# Reading a nanobody interface, residue by residue

The target is the bacterial UPF0251 protein SAMN02745165_02399: MSPRPKKLRNCCPSRQPEDLVFKPAGTPMSKLEILSLAVDELEAISLCDGEGLTQQEAGEKMGISRGTVQRLVTNGRRKIVEAILQGKALEIHIPETDADEEPGC

The starting nanobody, numbered sequentially rather than by an antibody scheme, is: QLQLVESGGGLVQAGGSLRLSCTASGSAANMGWFRQGPGKEREFVASISVVLGLTYYADSVKGRFTISRDNAKNTLYLQMNSLKSEDTAVYYCAAARILGNRMTVRHWGKGTRVTVSS

The two are predicted to dock like this:
């Protein structure tokens, strides 16, 4: 995505900025099958396919194993191609955050 | 081990602005800011994905705070505008991991204090 230094979604009151949707034009969501693309799937694809990192390098940046990266890329690529070829919506849900993993120090 | 060092905290009057910085000793795809106000539990403020520029904000700061990142410098920023007394807190930089749709913190900085005076 954009390299803009302040490229952010600053609109806070709507669910729509928190959940991204890509869909065929002119067809309402109620008539579309929805594929949920997880944020980690999209991140793995962007690192490997967008930036050209190896799966090992992407795993190091994401804090996950290379094997997990491979699974995420495989699943995410399949969903994207399926949505384009079969006219489905891709929905990306904003991850839930919590602070329960505080460091020991 | 990943090290996170915050800076930019200080005393500021209500309605003012402050920019926090966090320099990481290495690359992390997901980083964010948390804060802990007096007598309160640590709460999420904002996060950003390194690769996609995807940002997430707590409702209490939406429209006033902007998170951004300089990937070349491994530096995370939090621009805080229209500050209120309830923004008074120690602000912590964090590196996180996303699995599925859940983000969890793996590393914490030591924090930088922000005091908003009336």
């Amino acid at each position: 995505m954009s390299p803009r230094p302040k490229k952010l979604r600053n609109c806070c009151p709507s669910r729509q900025p928190e959940d991204l949707v890509f869909k065929p034009a002119g067809t309402p969501m109620s008539k579309l099958e929805i594929l949920s693309l997880a944020v980690d799937e999209l991140e793995a694809i962007s690192l490997c396919d967008g930036e050209g990192l190896t799966q090992q390098e992407a795993g190091e940046k994401m804090g996950i194993s290379r094997g997990t990266v491979q699974r995420l890329v495989t699943n995410g690529r399949r969903k994207i191609v399926e949505a384009i070829l079969q006219g489905k919506a891709l929905e990306i849900h904003i991850p839930e955050t919590d602070a329960d993993e505080e460091p020991g120090c | 081990q990943l090290q996170l060092v915050e800076s930019g905290g200080g005393l500021v009057q209500a309605g003012g602005s402050l920019r926090l910085s966090c320099t990481a000793s290495g690359s992390a795809a997901n980083m964010g800011w948390f804060r802990q106000g007096p007598g309160k539990e640590r709460e999420f403020v904002a996060s950003i994905s390194v690769v996609l520029g995807l940002t997430y904000y707590a409702d209490s700061v939406k429209g006033r705070f902007t998170i951004s990142r300089d990937n070349a410098k491994n530096t995370l920023y939090l621009q805080m505008n229209s500050l209120k007394s309830e923004d008074t807190a120690v602000y912590y930089c964090a590196a996180a991991r996303i699995l599925g749709n859940r983000m969890t913190v793996r590393h914490w900085g030591k924090g930088t204090r922000v005091t908003v005076s009336s």

All structures and binding effects here are computed predictions, not laboratory measurements.

## Facing the target's Glu43

The first mutant puts histidine in place of the binder's Leu52 and tryptophan in place of Leu99. It ranks worse than the starting design, which remains the incumbent, our best design so far. Leu52 rests against the target's helical Leu42 and Glu43, while Leu99 only grazes its Asp40 and Ile64. The mutant cannot be placed reliably, so neither replacement can be singled out.

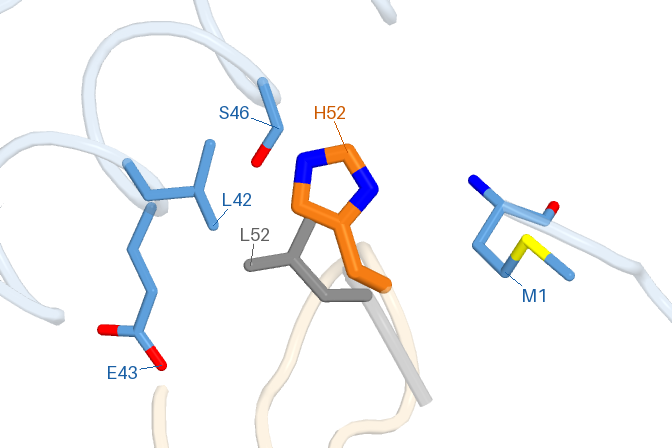
Histidine (orange) in place of Leu52 (gray), overlaid on the incumbent's pose beside the target's Leu42, Glu43 and Ser46 (blue). Here and below, any dashes link polar atoms that lie close in one sampled model; the discussion ignores those that don't recur across predictions.

Lysine in place of the binder's Ser49 is expected to hurt. The serine hydrogen-bonds to the target's Glu43, and although a positive charge looks like a natural partner, no dependable pose emerges. Lysine may simply be too long.

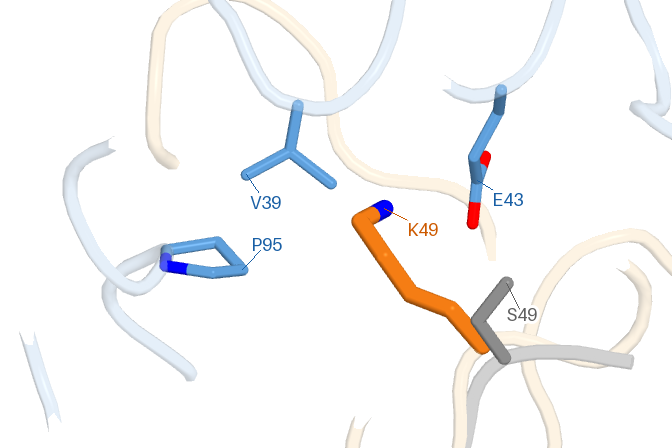
Lysine in place of Ser49, overlaid near the target's Val39, Glu43 and Pro95.

Arginine in place of Ser49, with tyrosine in place of Asn101, is disfavored by the calculation. In the incumbent, Ser49 bonds to the target's Glu43 and Asn101 shares a backbone hydrogen bond with its Glu96. The new contacts are uncertain, but the result again fits limited room at position 49.

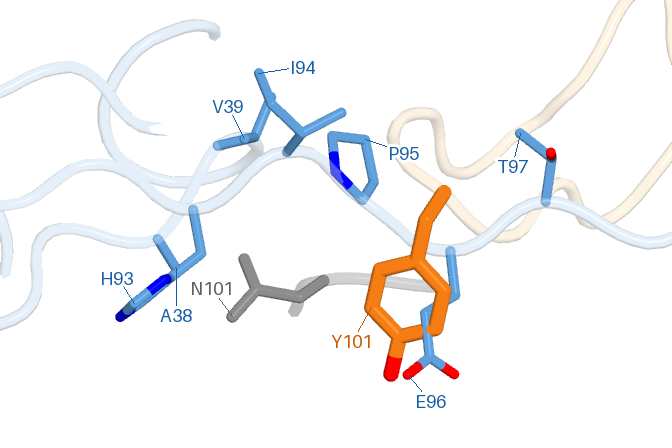
Tyrosine in place of Asn101, overlaid near the target's His93 through Thr97.

## CDR3 and the target's Val39 and Asp40

Methionine in place of Ile98, in the binder's third binding loop (CDR3), ranks about the same and is not kept. It preserves isoleucine's contacts with the target's Val39, Asp40 and Pro95 and also reaches Glu43. As the pose shifts, however, the binder's Arg97 leaves the target's Ile64, so gains and losses may cancel.

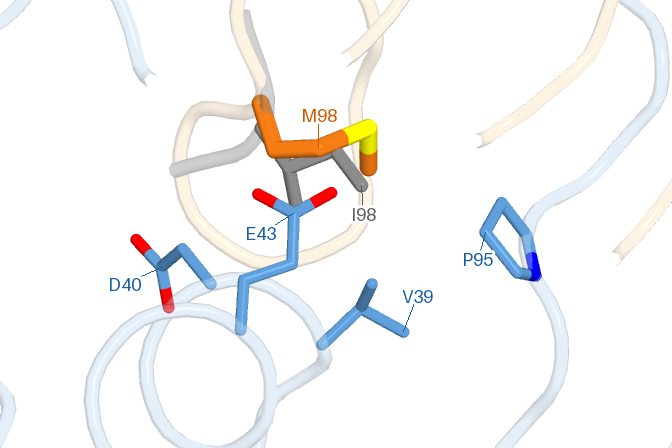
Methionine in place of Ile98, with the target's Val39, Asp40, Glu43 and Pro95.

With arginine in place of Thr55 and threonine in place of Ile98, the modelled interaction gets weaker. Thr55 has no steady partner in the incumbent, whereas Ile98 lies against the target's nonpolar Val39 and Pro95. A smaller, polar threonine may cover them poorly, though the pose is unresolved and the arginine could also be responsible.

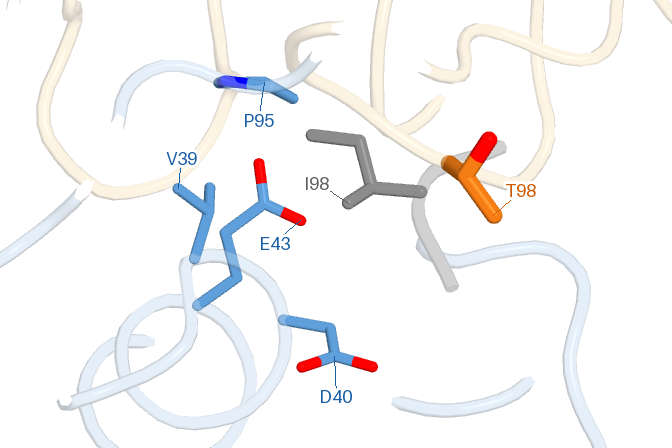
Threonine in place of Ile98, overlaid near the target's Val39, Asp40 and Pro95.

Methionines in place of both Thr55 and Asn101 are computed to be unfavorable. Of the original pair, only Asn101 engages the target, through a backbone bond that methionine could in principle keep. With no trustworthy new pose, the contacts leave this result unexplained.

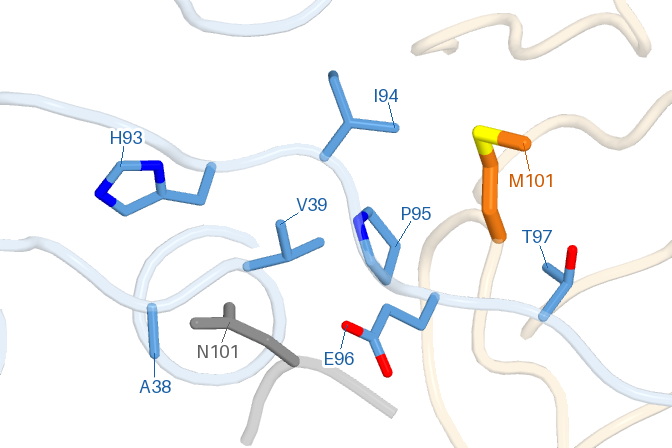
Methionine in place of Asn101, overlaid near the target's His93 through Thr97.

Aspartate in place of the binder's Gly100 ranks far better and becomes the incumbent. The backbone hydrogen bond to the target's Asp40 survives, and the new carboxylate forms a salt bridge with the target's Arg71. That attraction plausibly outweighs repulsion from nearby Asp40. The binder also shifts: its residues 53 to 55 meet the target's Ser14 and Arg15, while hydrogen bonds to the target's Lys61 disappear.

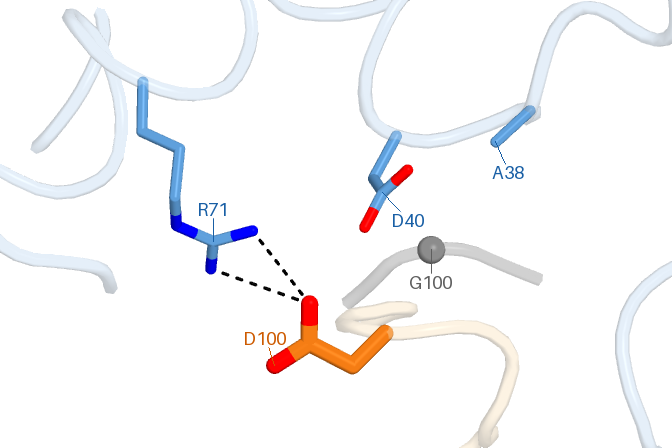
Aspartate in place of Gly100, with the target's Ala38, Asp40 and Arg71.

Phenylalanines in place of Ile98 and Asn101 are strongly disfavored. In the incumbent, Ile98 fits against the target's Val39 and Pro95, and Asn101 now hydrogen-bonds to its His93 as well as Glu96. The mutant finds no convincing pose, perhaps because two rigid rings crowd the loop.

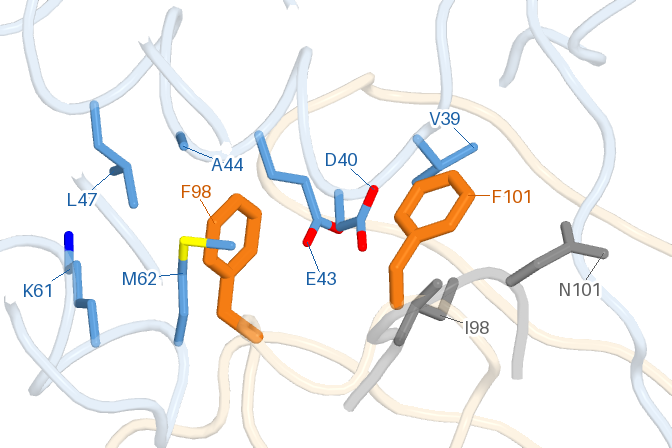
Phenylalanines in place of Ile98 and Asn101, overlaid with the target's Val39, Asp40 and Glu43.

## Nonpolar patches on the target's helices

Serine in place of Val51, together with tyrosine in place of Leu99, is expected to hurt considerably. Serine still touches the target's Leu47 and adds a hydrogen bond to Ser46, but gives up valine's contact with Glu43. Tyrosine keeps leucine's contact with the target's Thr68 but loses Ile64. Poorer nonpolar packing is a likely cause, along with a shift that undoes the contacts at the target's Ser14 and Arg15.

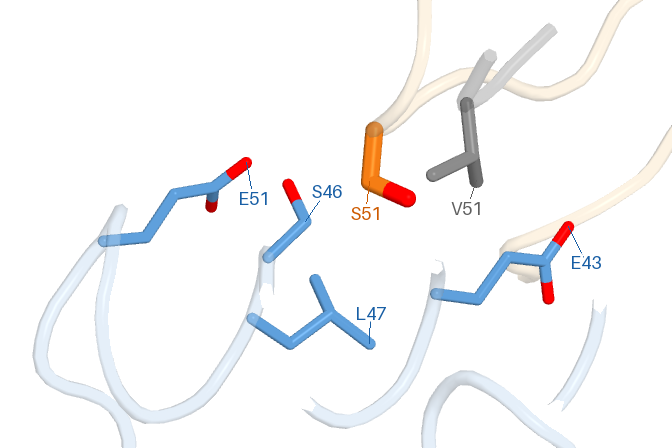
Serine in place of Val51, with the target's Glu43, Ser46 and Leu47.

The mutant with isoleucine in place of Leu52 and alanine in place of Arg102 ranks far worse. Arg102 forms salt bridges with the target's Glu96 and Asp100, which alanine cannot do. Isoleucine branches closer to the backbone than leucine and might sit less well against the target's Leu42 and Glu43. Without a reliable pose, both explanations remain tentative.

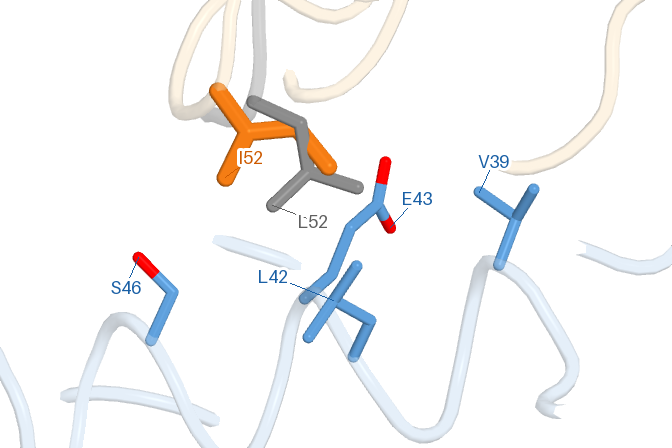
Isoleucine in place of Leu52, overlaid near the target's Leu42, Glu43 and Ser46.

## The rim and the target's acidic tail

Proline in place of Ala28 and leucine in place of Arg106 are favored by the calculation, and both join the incumbent. Position 28 only brushes the target's Lys61 before and after. Arg106 leans on the target's Glu102, whereas leucine merely skims that residue and Gly63. The benefit may be indirect: in the shifted pose, the binder's Ala29 engages the target's Lys61 and Met62, and Tyr56 returns to the target's Ile94.

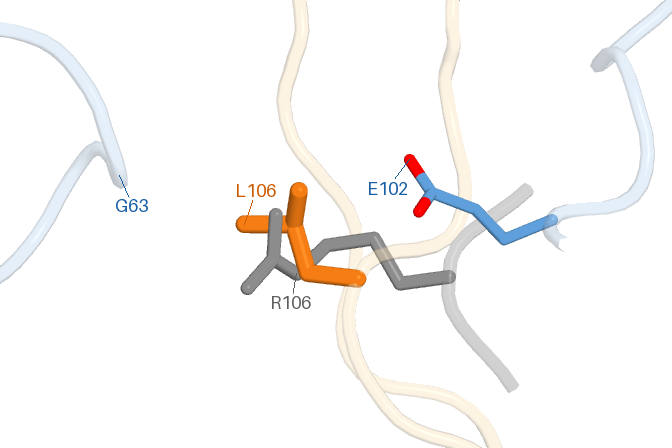
Leucine in place of Arg106, with the target's Gly63 and Glu102.

Isoleucine in place of Met103 leaves the modelled interaction essentially unchanged, and the incumbent stays. The side chain trades the target's Ala99 for its Pro95, apparently an even exchange of nonpolar contacts.

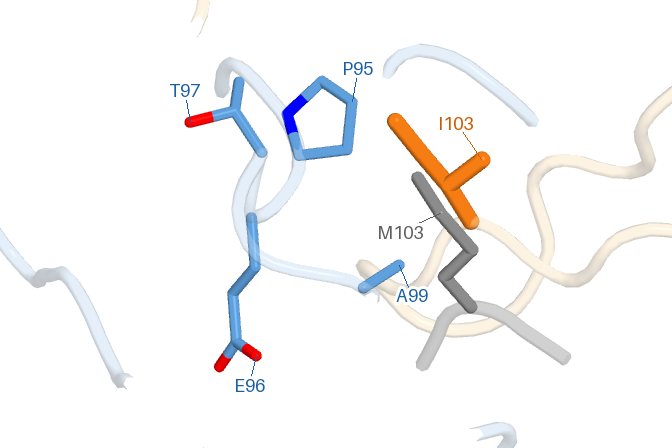
Isoleucine in place of Met103, with the target's Pro95, Thr97 and Ala99.

Glycine in place of Asn101, with arginine back in place of Leu106, ranks about level and is not adopted. Glycine keeps the backbone bond to the target's Glu96 but loses His93. Arginine hydrogen-bonds to the backbone of the target's Glu60 and Lys61, which may compensate.

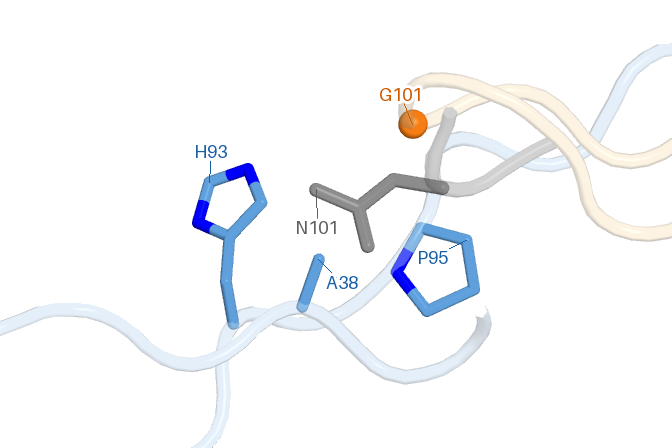
Glycine in place of Asn101, with the target's Ala38, His93 and Pro95.

## Across CDR2 and CDR3

Alanine in place of Ser47 and aspartate in place of Leu54 make the modelled interaction much weaker. Position 47 has little contact either way. Leu54, in the second binding loop, lies against the target's Arg15, Pro17 and Leu20, while aspartate keeps only Arg15, with a salt bridge. That bridge seems a poor trade for the nonpolar packing, especially as the binder's Ser49 also loses its bond to the target's Glu43.

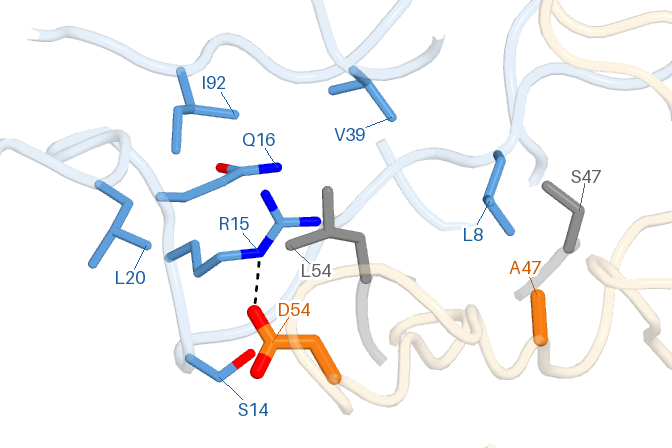
Aspartate in place of Leu54 and alanine in place of Ser47, with the target's Leu8, Arg15 and Leu20.

Leucines in place of Val51 and Arg102 rank worse. Position 51 stays on the target's Leu47 but slides from Glu43 to Ser46. Position 102 exchanges a salt bridge with the target's Asp100 for plain contact with its Glu96 and Asp98, acidic neighbors that probably suit arginine better.

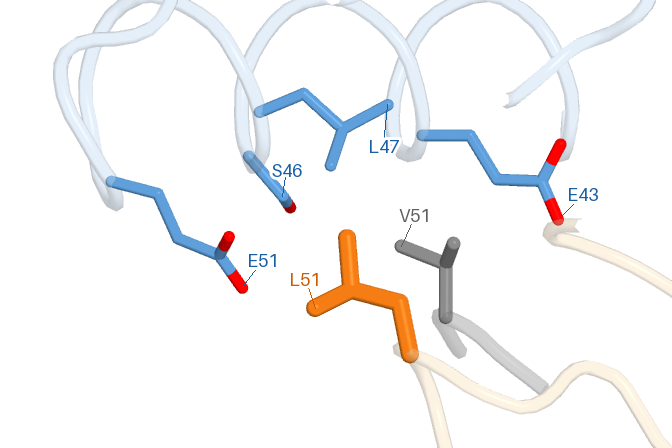
Leucine in place of Val51, with the target's Glu43, Ser46 and Leu47.

Aspartates in place of Ser49 and Leu52 are computed to be highly unfavorable. Both original residues touch the target's Glu43, so the new negative charges may be repelled, and leucine's nonpolar surface is gone too. The prediction settles on no clear pose.

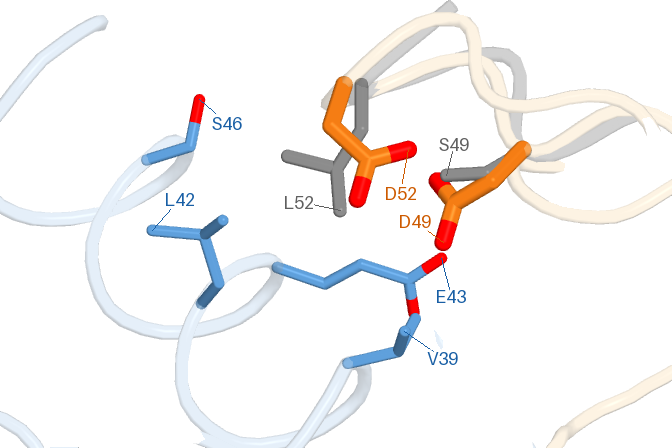
Aspartates in place of Ser49 and Leu52, overlaid near the target's Leu42 and Glu43.

The calculation strongly disfavors glutamate in place of Arg97 combined with phenylalanine in place of Thr104. Position 97 moves from the target's Ile64 to Met62 and Gly63. Threonine touches the target's Glu102, but phenylalanine finds no lasting partner. The binder's Leu99 also leaves the target's Thr68, suggesting that the wider loop is unsettled.

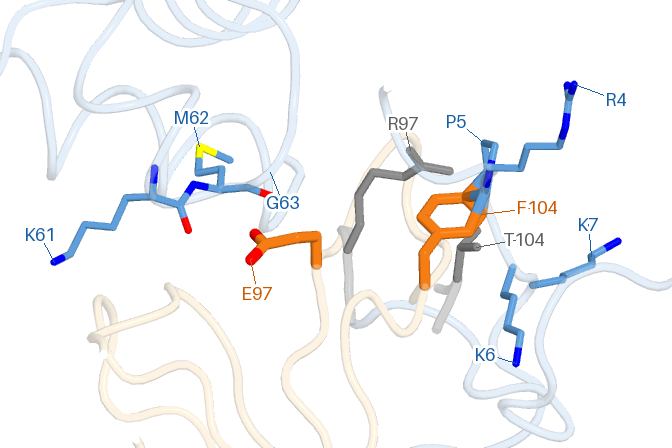
Glutamate in place of Arg97 and phenylalanine in place of Thr104, with the target's Arg4 through Lys7 and Lys61 through Gly63.

Arginine in place of Tyr56, with leucine in place of Ala96, is expected to help, and both are kept. Tyrosine contacts the target's Pro17, Ile94 and Pro95. Arginine retains Ile94, reaches Gln16 and forms a salt bridge with the target's Glu96, although the binder's Asn101 loses its backbone bond there. Binder position 96 has no steady target contact before or after, so the salt bridge is the more visible explanation, but no mutant isolates it.

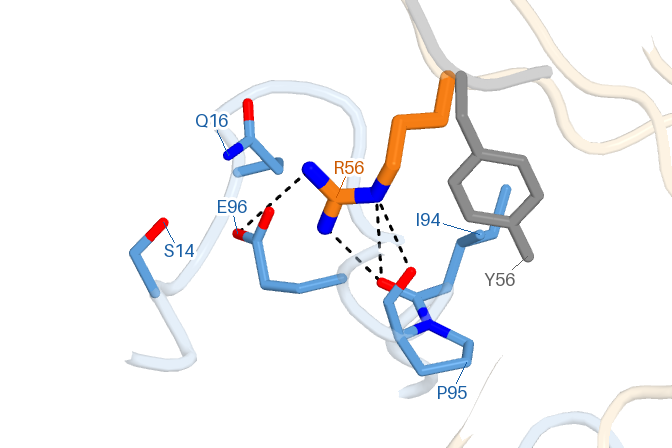
Arginine in place of Tyr56, with the earlier binder overlaid on the new pose beside the target's Gln16, Ile94 and Glu96.

## The interface as a whole

The best design carries Pro28, Arg56, Leu96, Asp100 and Leu106. It ranks far better than the start, and its interface is predicted with moderate confidence.

Its sequence is: QLQLVESGGGLVQAGGSLRLSCTASGSPANMGWFRQGPGKEREFVASISVVLGLTRYADSVKGRFTISRDNAKNTLYLQMNSLKSEDTAVYYCAALRILDNRMTVLHWGKGTRVTVSS

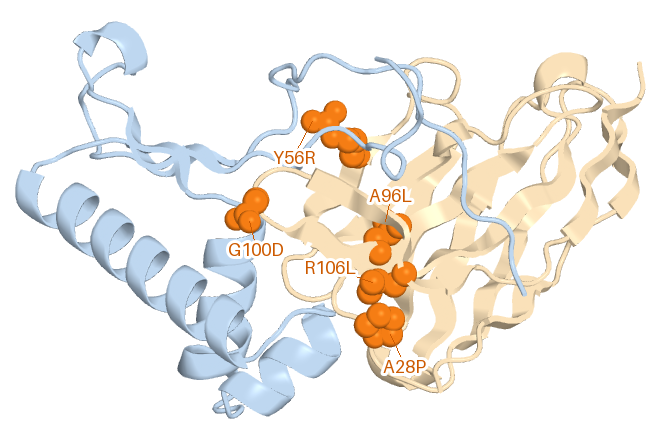
The final complex, with the target pale blue, the binder pale orange and the replaced side chains as orange spheres.

The predictions favor well-placed charges on the binder. The clearest case is aspartate at 100, facing the target's Arg71. Arginines at 56 and 102 appear to suit the target's acidic tail, though that evidence comes from paired replacements.

Around those charges, the calculation prefers aliphatic side chains of the right size: the binder's Val51 and Leu52 against the helix bearing the target's Glu43, Leu54 by the target's Leu20, isoleucine or methionine at 98 over the target's Val39 and Pro95, and Leu99 by the target's Ile64. At binder position 49, it favors a small hydrogen-bonding serine.

The changes to avoid, again judged mostly in pairs, are a charge of either sign at 49, aromatic rings at 98, 99 or 101, and polar replacements at those aliphatic positions, even when they offer a new hydrogen bond or salt bridge.